# Editing a minibinder against 5-hydroxyisourate hydrolase

The binder in this study covers a patch of 5-hydroxyisourate hydrolase made of several strands, their neighbouring loops and the end of the chain. Hydrophobic, polar and charged side chains lie close together on this surface.

Target sequence: MLKKLLASAAIASILTVAPAHAAEISTHVLNISQGKGGADVPVTLSKQASDGFWQTVTSTKTQSNGRAEDFGNPENLTPGVYLLSFDVAQYYAGKSDTFFPVITVVFNVTEQDGHYHVPVLLSAYGYSTYRGN

Starting minibinder, 92 residues: KRRRRRRRRRRRRGGSEEEEVIEFFIELLEDIPDDDGQAPQEQARELFQHIFNLLGATAKKLSKKKRRKIRRRRRLFKKGFEAALEIYNKRN

Predicted complex (target, then binder):
């Protein structure tokens, strides 16, 4: 009798920890002037709250290849409107001027277990973004 | 899980620059969306054209010396893209 109740609780705990139930967000900064990833770009991920304000989920920096793959893998990213903010001024500090000190990309997350890759193609006088693979 | 390892402690050279551009475009090709119904090669060429245009827009405000550097970069990118597409197509 008692062992059945404990086993049920353990099974429920295991099921609630499954990582496949969270959306995955990743990005890639590509410095097209150099033909390389944009390394050490500060990136902040935020989610829009019901009152319309942005709430920070996490912050990281791009890796040496320009990717930020898991944003510290925040627990349970849910559907909603998300914002990526790229501190391009910090990235260029002491190297060159930039017309775009910050780049922001607003995008929808609609599937609880979806994959959302958001590359940014960066140059001094322009940028582009798209949904990647 | 096992990757081939290379020891690299060398100065940069023209060949190294070409390799970096090819790797850059392989990464771009791997980012192409699977679900838009367009052939992968057409999507890849659209992305390449986008990059090519951004390089051109960057050159617009530059000195003659810097414009020449960007023009050389655009040629290198074109060669590197075609090489990367060939490698990508052999894998897929």
């Amino acid at each position: 009798m008692l062992k059945k109740l404990l086993a049920s609780a353990a099974i429920a705990s295991i099921l609630t920890v499954a990582p496949a139930h969270a959306a995955e967000i990743s990005t890639h900064v590509l410095n097209i002037s150099q033909g390389k990833g944009g390394a050490d770009v500060p990136v902040t991920l935020s989610k829009q709250a019901s009152d319309g304000f942005w709430q920070t989920v996490t912050s990281t920096k791009t890796q040496s290849n320009g990717r930020a793959e898991d944003f510290g893998n925040p627990e349970n990213l849910t559907p909603g409107v998300y914002l990526l903010s790229f501190d391009v001024a910090q990235y260029y500090a002491g190297k060159s001027d930039t017309f775009f000190p910050v780049i922001t990309v607003v995008f929808n997350v609609t599937e609880q277990d979806g994959h959302y890759h958001v590359p940014v193609l960066l140059s001094a006088y322009g940028y582009s973004t798209y949904r990647g693979n | 899980k096992r990757r081939r390892r290379r020891r690299r402690r060398r100065r940069r050279r023209g060949g190294s620059e070409e390799e970096e551009v090819i790797e850059f475009f392989i990464e771009l090709l791997e980012d192409i969306p699977d679900d838009d119904g367009q052939a992968p090669q057409e999507q890849a060429r659209e992305l390449f054209q986008h990059i090519f245009n951004l390089l051109g827009a960057t050159a617009k405000k530059l000195s003659k010396k810097k414009r020449r550097k960007i023009r050389r970069r655009r040629r290198l990118f074109k060669k590197g893209f075609e090489a990367a597409l060939e490698i990508y197509n052999k894998r897929n």

All structures and binding effects described here are computed, so however plausible they seem, none is a measurement. The starting design cannot be placed on the target with confidence. Each candidate is made from the working design, meaning the best one so far, and is compared with it.

## 1. P33D

What does P33D do in a binder loop?

It is expected to help. With Pro33 the binder has no reliable placement, whereas Asp33 makes a backbone hydrogen bond to the target's last residue, Asn133. Removing proline's ring may free the backbone to make this bond. P33D enters the working design.

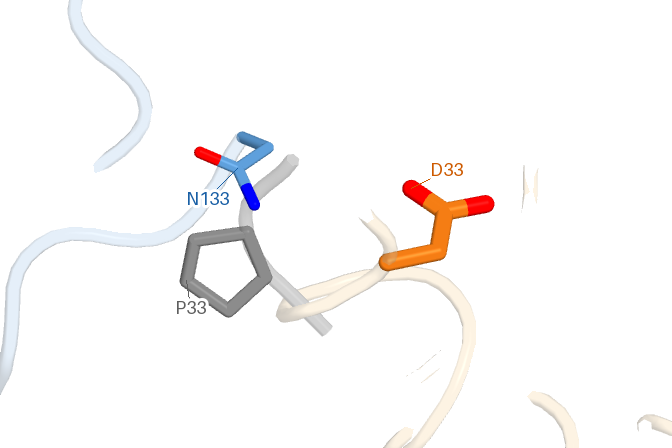
P33D beside target Asn133, with the old binder laid onto the new pose, the old side chain gray, the new one orange and the target residue blue. Only one of the repeated predictions is pictured each time, with dashes for its possible hydrogen bonds; only those that persist from model to model count as bonds in the text.

## 2. E30D

How does the shorter acid of E30D fare in the binder's second helix?

The edit is predicted to be harmless, with no clear gain. Binder Glu30 forms a salt bridge with target Arg67, which Asp30 hardly reaches. The retained charge, or new packing of binder Leu55 against target Ile32, may compensate. The working design keeps Glu30.

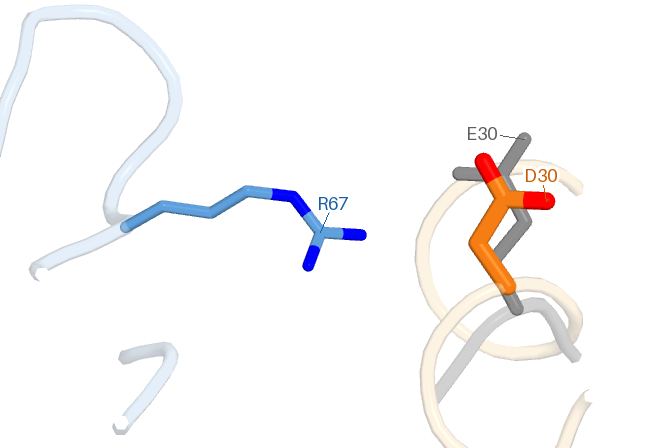
E30D beside target Arg67.

## 3. F24Y

What follows when F24Y adds a hydroxyl to a ring in the second helix?

Affinity is expected to be sharply reduced. Binder Phe24 rests against target Leu30, Asn31, Ile32, Gly35 and Lys36, but with tyrosine no convincing complex emerges. The site may lack room or a partner for the hydroxyl, and Phe24 stays.

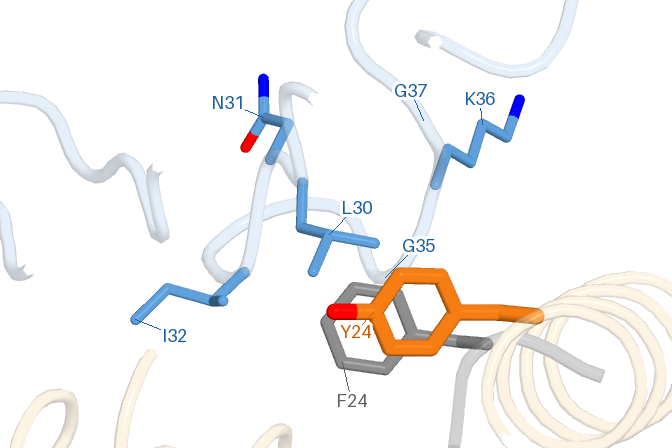
F24Y among target Leu30, Asn31, Ile32, Gly35, Lys36 and Gly37.

## 4. F24S

How does a small polar side chain, from F24S, compare?

It is predicted to be very harmful. The binder's position becomes uncertain, probably because serine cannot cover the surface around target Leu30 and Ile32 as the phenyl ring does. The candidate is dropped.

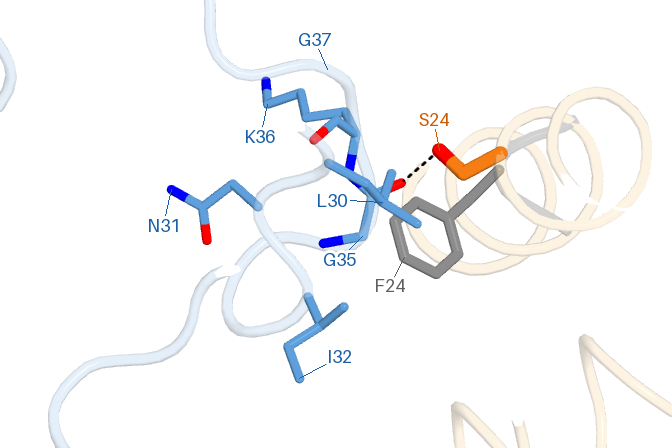
F24S among target Leu30, Asn31, Ile32, Gly35, Lys36 and Gly37.

## 5. F24M and L28M

What happens when F24M and L28M put two methionines in the second helix?

The pair is expected to hurt badly. Beforehand, binder Phe24 fills its site while binder Leu28 only grazes target Leu30, Leu121 and Tyr130. Afterwards there is no dependable placement. This candidate cannot separate the two edits, and it is set aside.

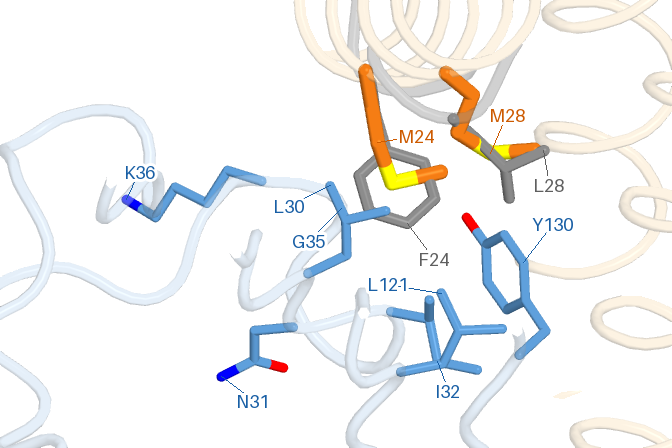
F24M and L28M with target residues including Leu30, Ile32, Leu121 and Tyr130.

## 6. H50E

What is the effect of H50E, which adds an acid to the binder's third helix?

It is expected to enhance affinity. Binder His50 hydrogen bonds to target Ser128, while Glu50 simply lies against it. That change does not explain the gain, though the added negative charge may contribute. H50E is carried forward.

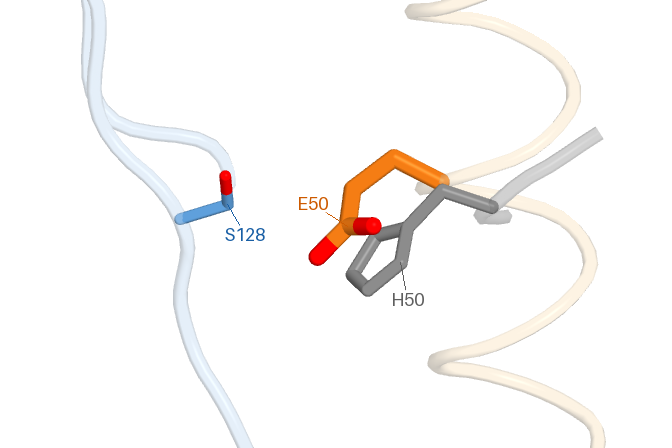
H50E beside target Ser128.

## 7. F24N

How does the design respond to an amide, with F24N?

This edit is predicted to be highly harmful. The fit of binder Phe24 against the target's stretch from Leu30 to Lys36 gives way to an unresolved complex. Asparagine is probably too small and polar to replace the ring, so it is not kept.

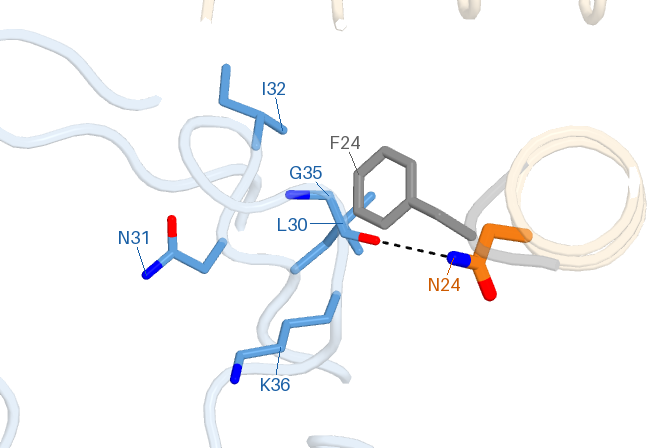
F24N among target Leu30, Asn31, Ile32, Gly35 and Lys36.

## 8. E30L

What comes of trading an acid for a hydrocarbon with E30L?

It is expected to reduce affinity greatly. The salt bridge to target Arg67 disappears, and the leucine only brushes that residue and target Asn133. New contacts, from binder Thr58 to target Ser123 and binder Arg73 to target Gln34, do not compensate. Since aspartate is tolerated here, negative charge may matter more than the bridge itself. Binder Glu30 remains.

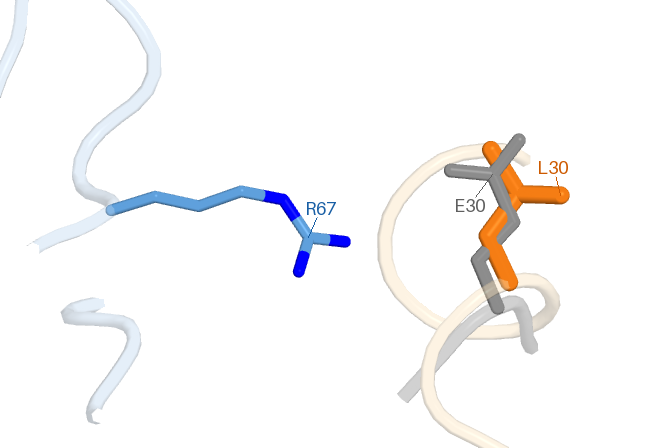
E30L beside target Arg67.

## 9. E27Y

What does an aromatic ring, introduced by E27Y, do in the second helix?

It is expected to hurt severely. Binder Glu27 lies against target His28 and forms a salt bridge with target Arg67, while the tyrosine candidate has no trustworthy position. Lost charge, added bulk or both could be responsible. The edit is discarded.

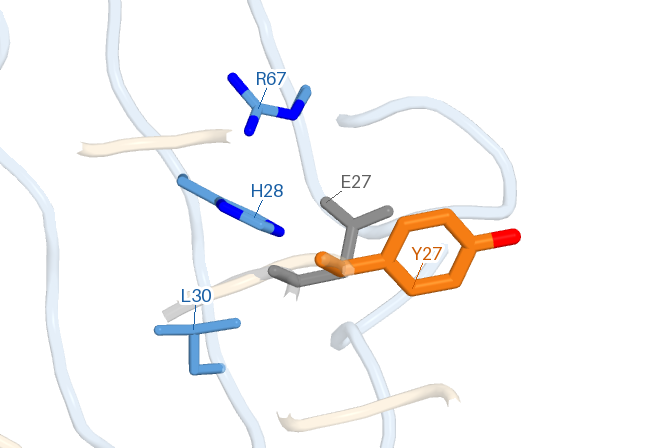
E27Y near target His28, Leu30 and Arg67.

## 10. D31M

How does D31M fare, one turn further along that helix?

The edit is predicted to be very harmful. Binder Asp31 hydrogen bonds to target His28 and His117, nestles against both and Pro119, and forms a salt bridge with target Arg67. Its backbone also bonds to that of target Asn133. Methionine cannot reproduce the side chain's polar links, which may be why the binder no longer docks convincingly. Asp31 stays.

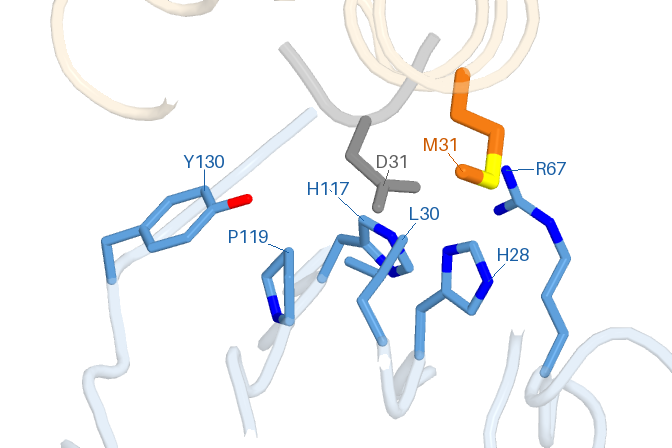
D31M laid onto the earlier design's pose, near target His28, Arg67, His117 and Pro119.

## 11. E27A and E50Q

What results when E27A and E50Q neutralize two binder acids?

Together they are expected to hurt. Binder Ala27 loses the salt bridge and only skims target His28, Leu30 and Arg67. Binder Gln50 hydrogen bonds to target Ser128, where Glu50 only packs. The lost bridge is a plausible cause, but neither edit is tested alone, and neither is kept.

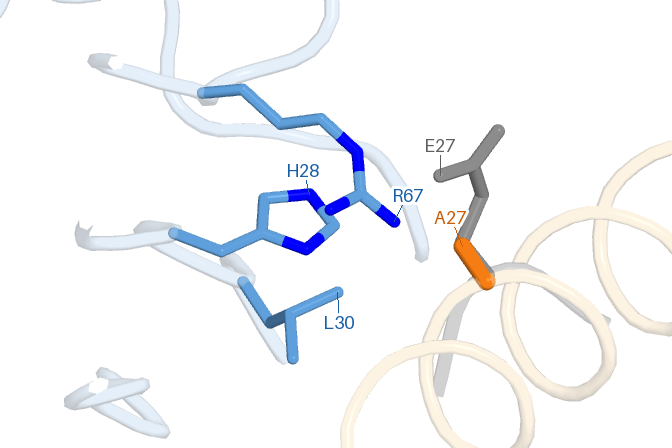
E27A near target His28, Leu30 and Arg67.

## 12. D31T

How does a short, neutral polar residue perform, with D31T?

It is expected to reduce affinity steeply. The bonds from binder Asp31 to target His28, His117 and Arg67 give way to an uncertain placement. Threonine's hydroxyl seems no substitute for a charged group with two oxygens. The working design is unchanged.

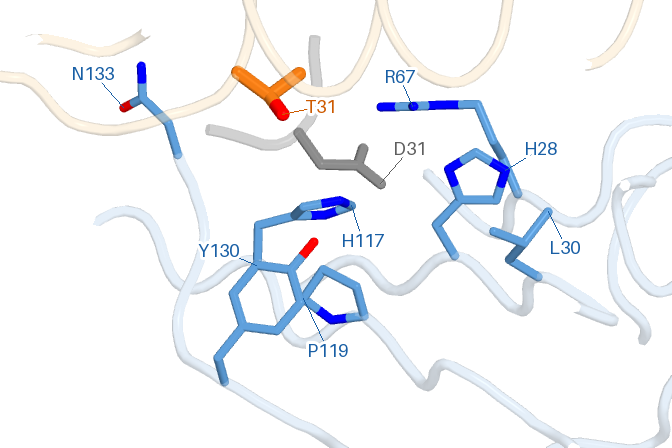
D31T near target His28, Arg67, His117, Pro119 and Asn133.

## 13. S16R

What difference does S16R make in an early loop of the binder?

It is predicted to be harmless, leaving affinity about the same. Neither serine nor arginine keeps up any contact with the target, so the added charge probably has little to act on. The edit is not adopted.

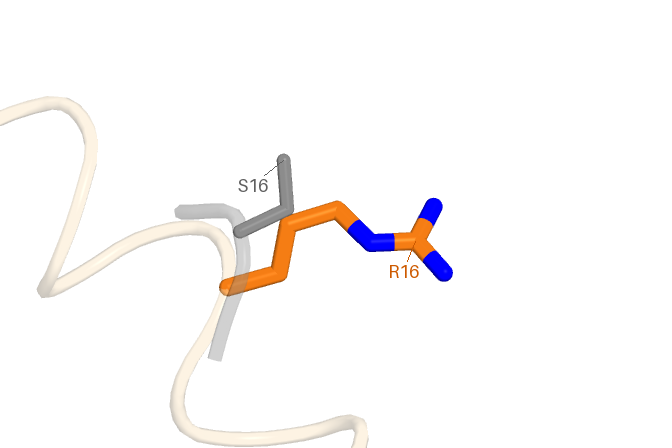
S16R, with no target residue close enough to be drawn.

## 14. D31Y

What happens with a large polar ring, from D31Y?

This is expected to hurt greatly. Binder Asp31 fits among target His28, Arg67, His117 and Pro119, but the tyrosine version cannot be positioned reliably. Like methionine and threonine it lacks the charge, and it may also crowd the site. The candidate is rejected.

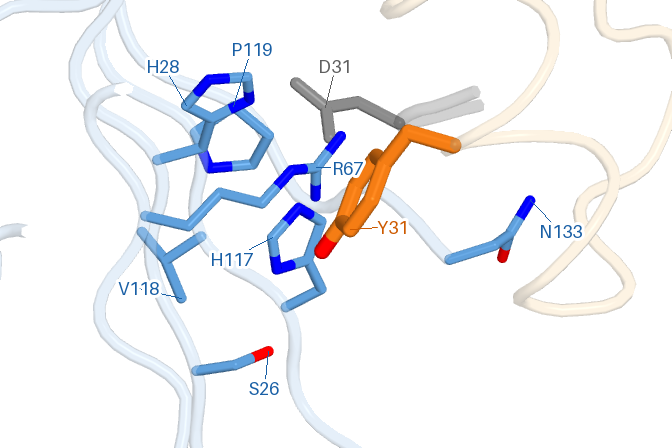
D31Y laid onto the earlier design's pose, near target His28, Arg67, His117 and Pro119.

## 15. L28M and T58E

How do L28M in the second helix and T58E in the third fare together?

They are expected to enhance affinity greatly. Binder Met28 settles against target Leu30, which Leu28 only grazes. Binder Thr58 leans on target Tyr125, whereas Glu58 hydrogen bonds to target Ser33. Binder Glu27 also gains a backbone hydrogen bond to target Arg67.

Both longer side chains may reach their partners more easily, but neither can take the credit alone. Both join the working design.

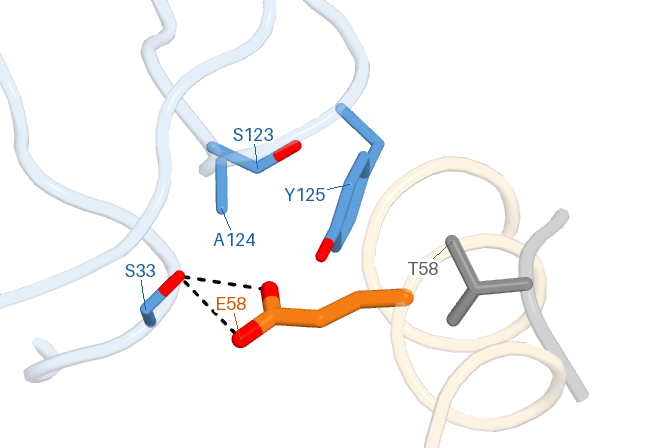
T58E with target Ser33, Ser123, Ala124 and Tyr125.

## 16. F24M

With binder Met28 in place, what does F24M do by itself?

It is predicted to be very harmful. Binder Met24 keeps the ring's contacts with target Leu30, Gly35 and Lys36 but loses target Ile32, as does binder Leu54. Hydrophobic character alone seems insufficient without the flat ring, which suggests that F24M also burdens candidate 5. Phe24 is retained.

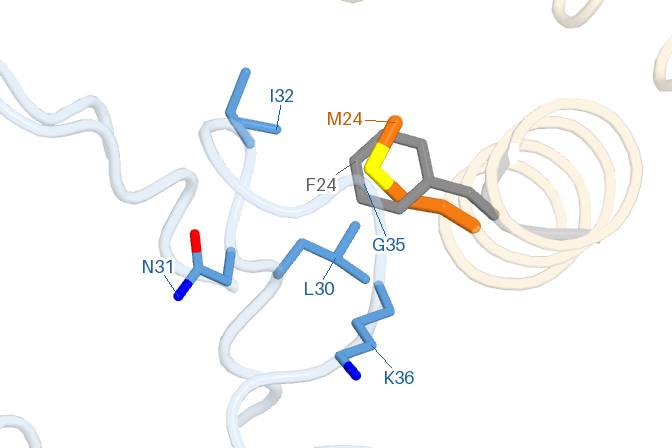
F24M among target Leu30, Asn31, Ile32, Gly35 and Lys36.

## 17. M28Y and D31V

What is the joint effect of M28Y and D31V?

Affinity is expected to be much reduced. In the working design, binder Met28 meets target Leu30 and binder Asp31 holds its polar network, but this candidate has no credible docking. Losing Asp31 could be enough, judging by its other replacements, so the effect of M28Y is unknown. Both edits are dropped.

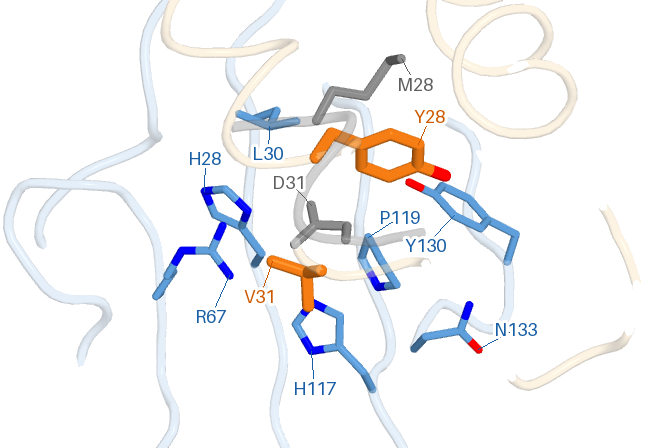
D31V and M28Y laid onto the earlier design's pose, near target His28, Leu30, Arg67, His117 and Tyr130.

## 18. L55V

What follows when L55V shortens a hydrophobic side chain in the third helix?

It is expected to hurt. Binder Leu55 presses against target Ile32, which valine scarcely reaches, and binder Lys61 loses its contact with target Tyr125. The shorter side chain probably loosens the fit of this helix. Leu55 stays.

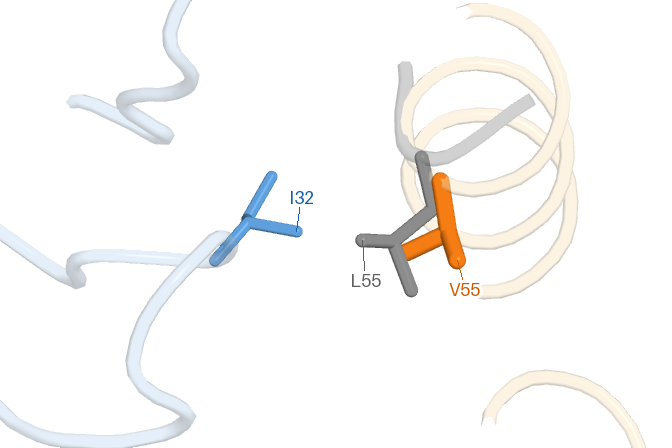
L55V beside target Ile32.

## 19. F77Y

What does F77Y do by adding a hydroxyl in the binder's fourth helix?

It is predicted to be helpful. Binder Phe77 makes only glancing contact with target Ile32 and Gly35, while Tyr77 hydrogen bonds to the backbone of both. The hydroxyl apparently finds polar partners that a bare ring cannot use. F77Y is kept.

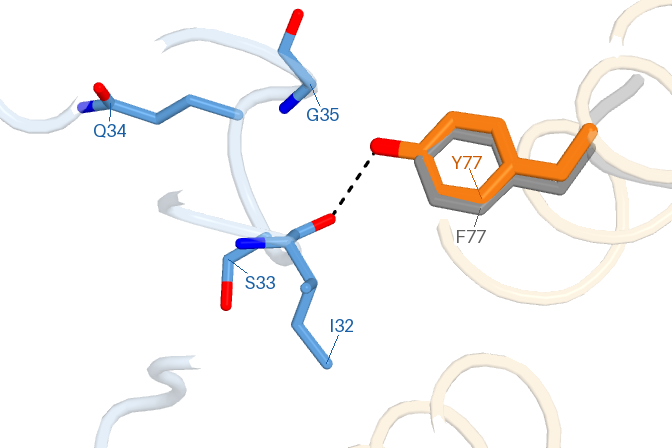
F77Y with target Ile32, Ser33, Gln34 and Gly35.

## The resulting design

Candidate 19 is the best overall. It carries P33D, H50E, L28M, T58E and F77Y, which together are expected to enhance affinity greatly over the start, and its interface is predicted with confidence.

Final sequence: KRRRRRRRRRRRRGGSEEEEVIEFFIEMLEDIDDDDGQAPQEQARELFQEIFNLLGAEAKKLSKKKRRKIRRRRRLYKKGFEAALEIYNKRN

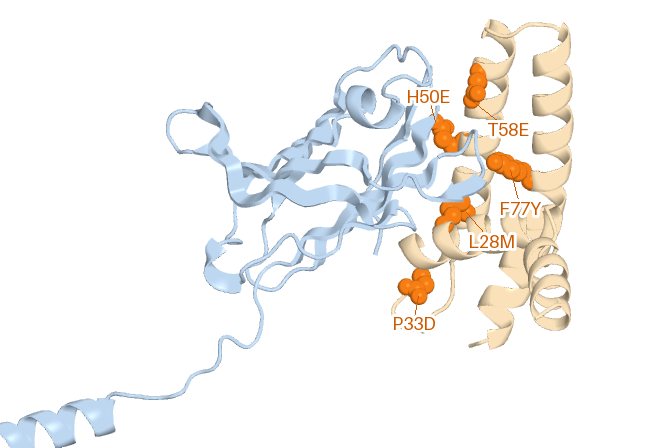
The whole final complex, with the target pale blue, the binder pale orange and the side chains that differ from the start as orange spheres.

## What this target wants from a binder

The predictions favor two anchors on the binder's second helix. Phe24 lays a nonpolar ring against target Leu30, Ile32 and their neighbours, and Asp31 places a short acid among target His28, His117 and Arg67. Acids at binder positions 27 and 30 also face that arginine, with either glutamate or aspartate accepted at 30.

Around these anchors, the models favor hydrophobic side chains with enough reach: binder Met28 at target Leu30, binder Ile51, Leu54 and Leu55 near target Ile32, and binder Ile32 and Leu47 at target Tyr130. Of these, only position 55 is tested alone. Hydrogen bonds link binder Asp33 to target Asn133, binder Glu58 and Arg73 to target Ser33, and binder Tyr77 to the nearby target backbone. Glutamate is preferred to histidine at binder position 50.

The predictions argue against replacing either anchor, removing negative charge near target Arg67, shortening binder Leu55 or keeping proline at binder position 33. They favor an added hydroxyl where it finds a partner, as at binder position 77, and strongly disfavor the same change at 24.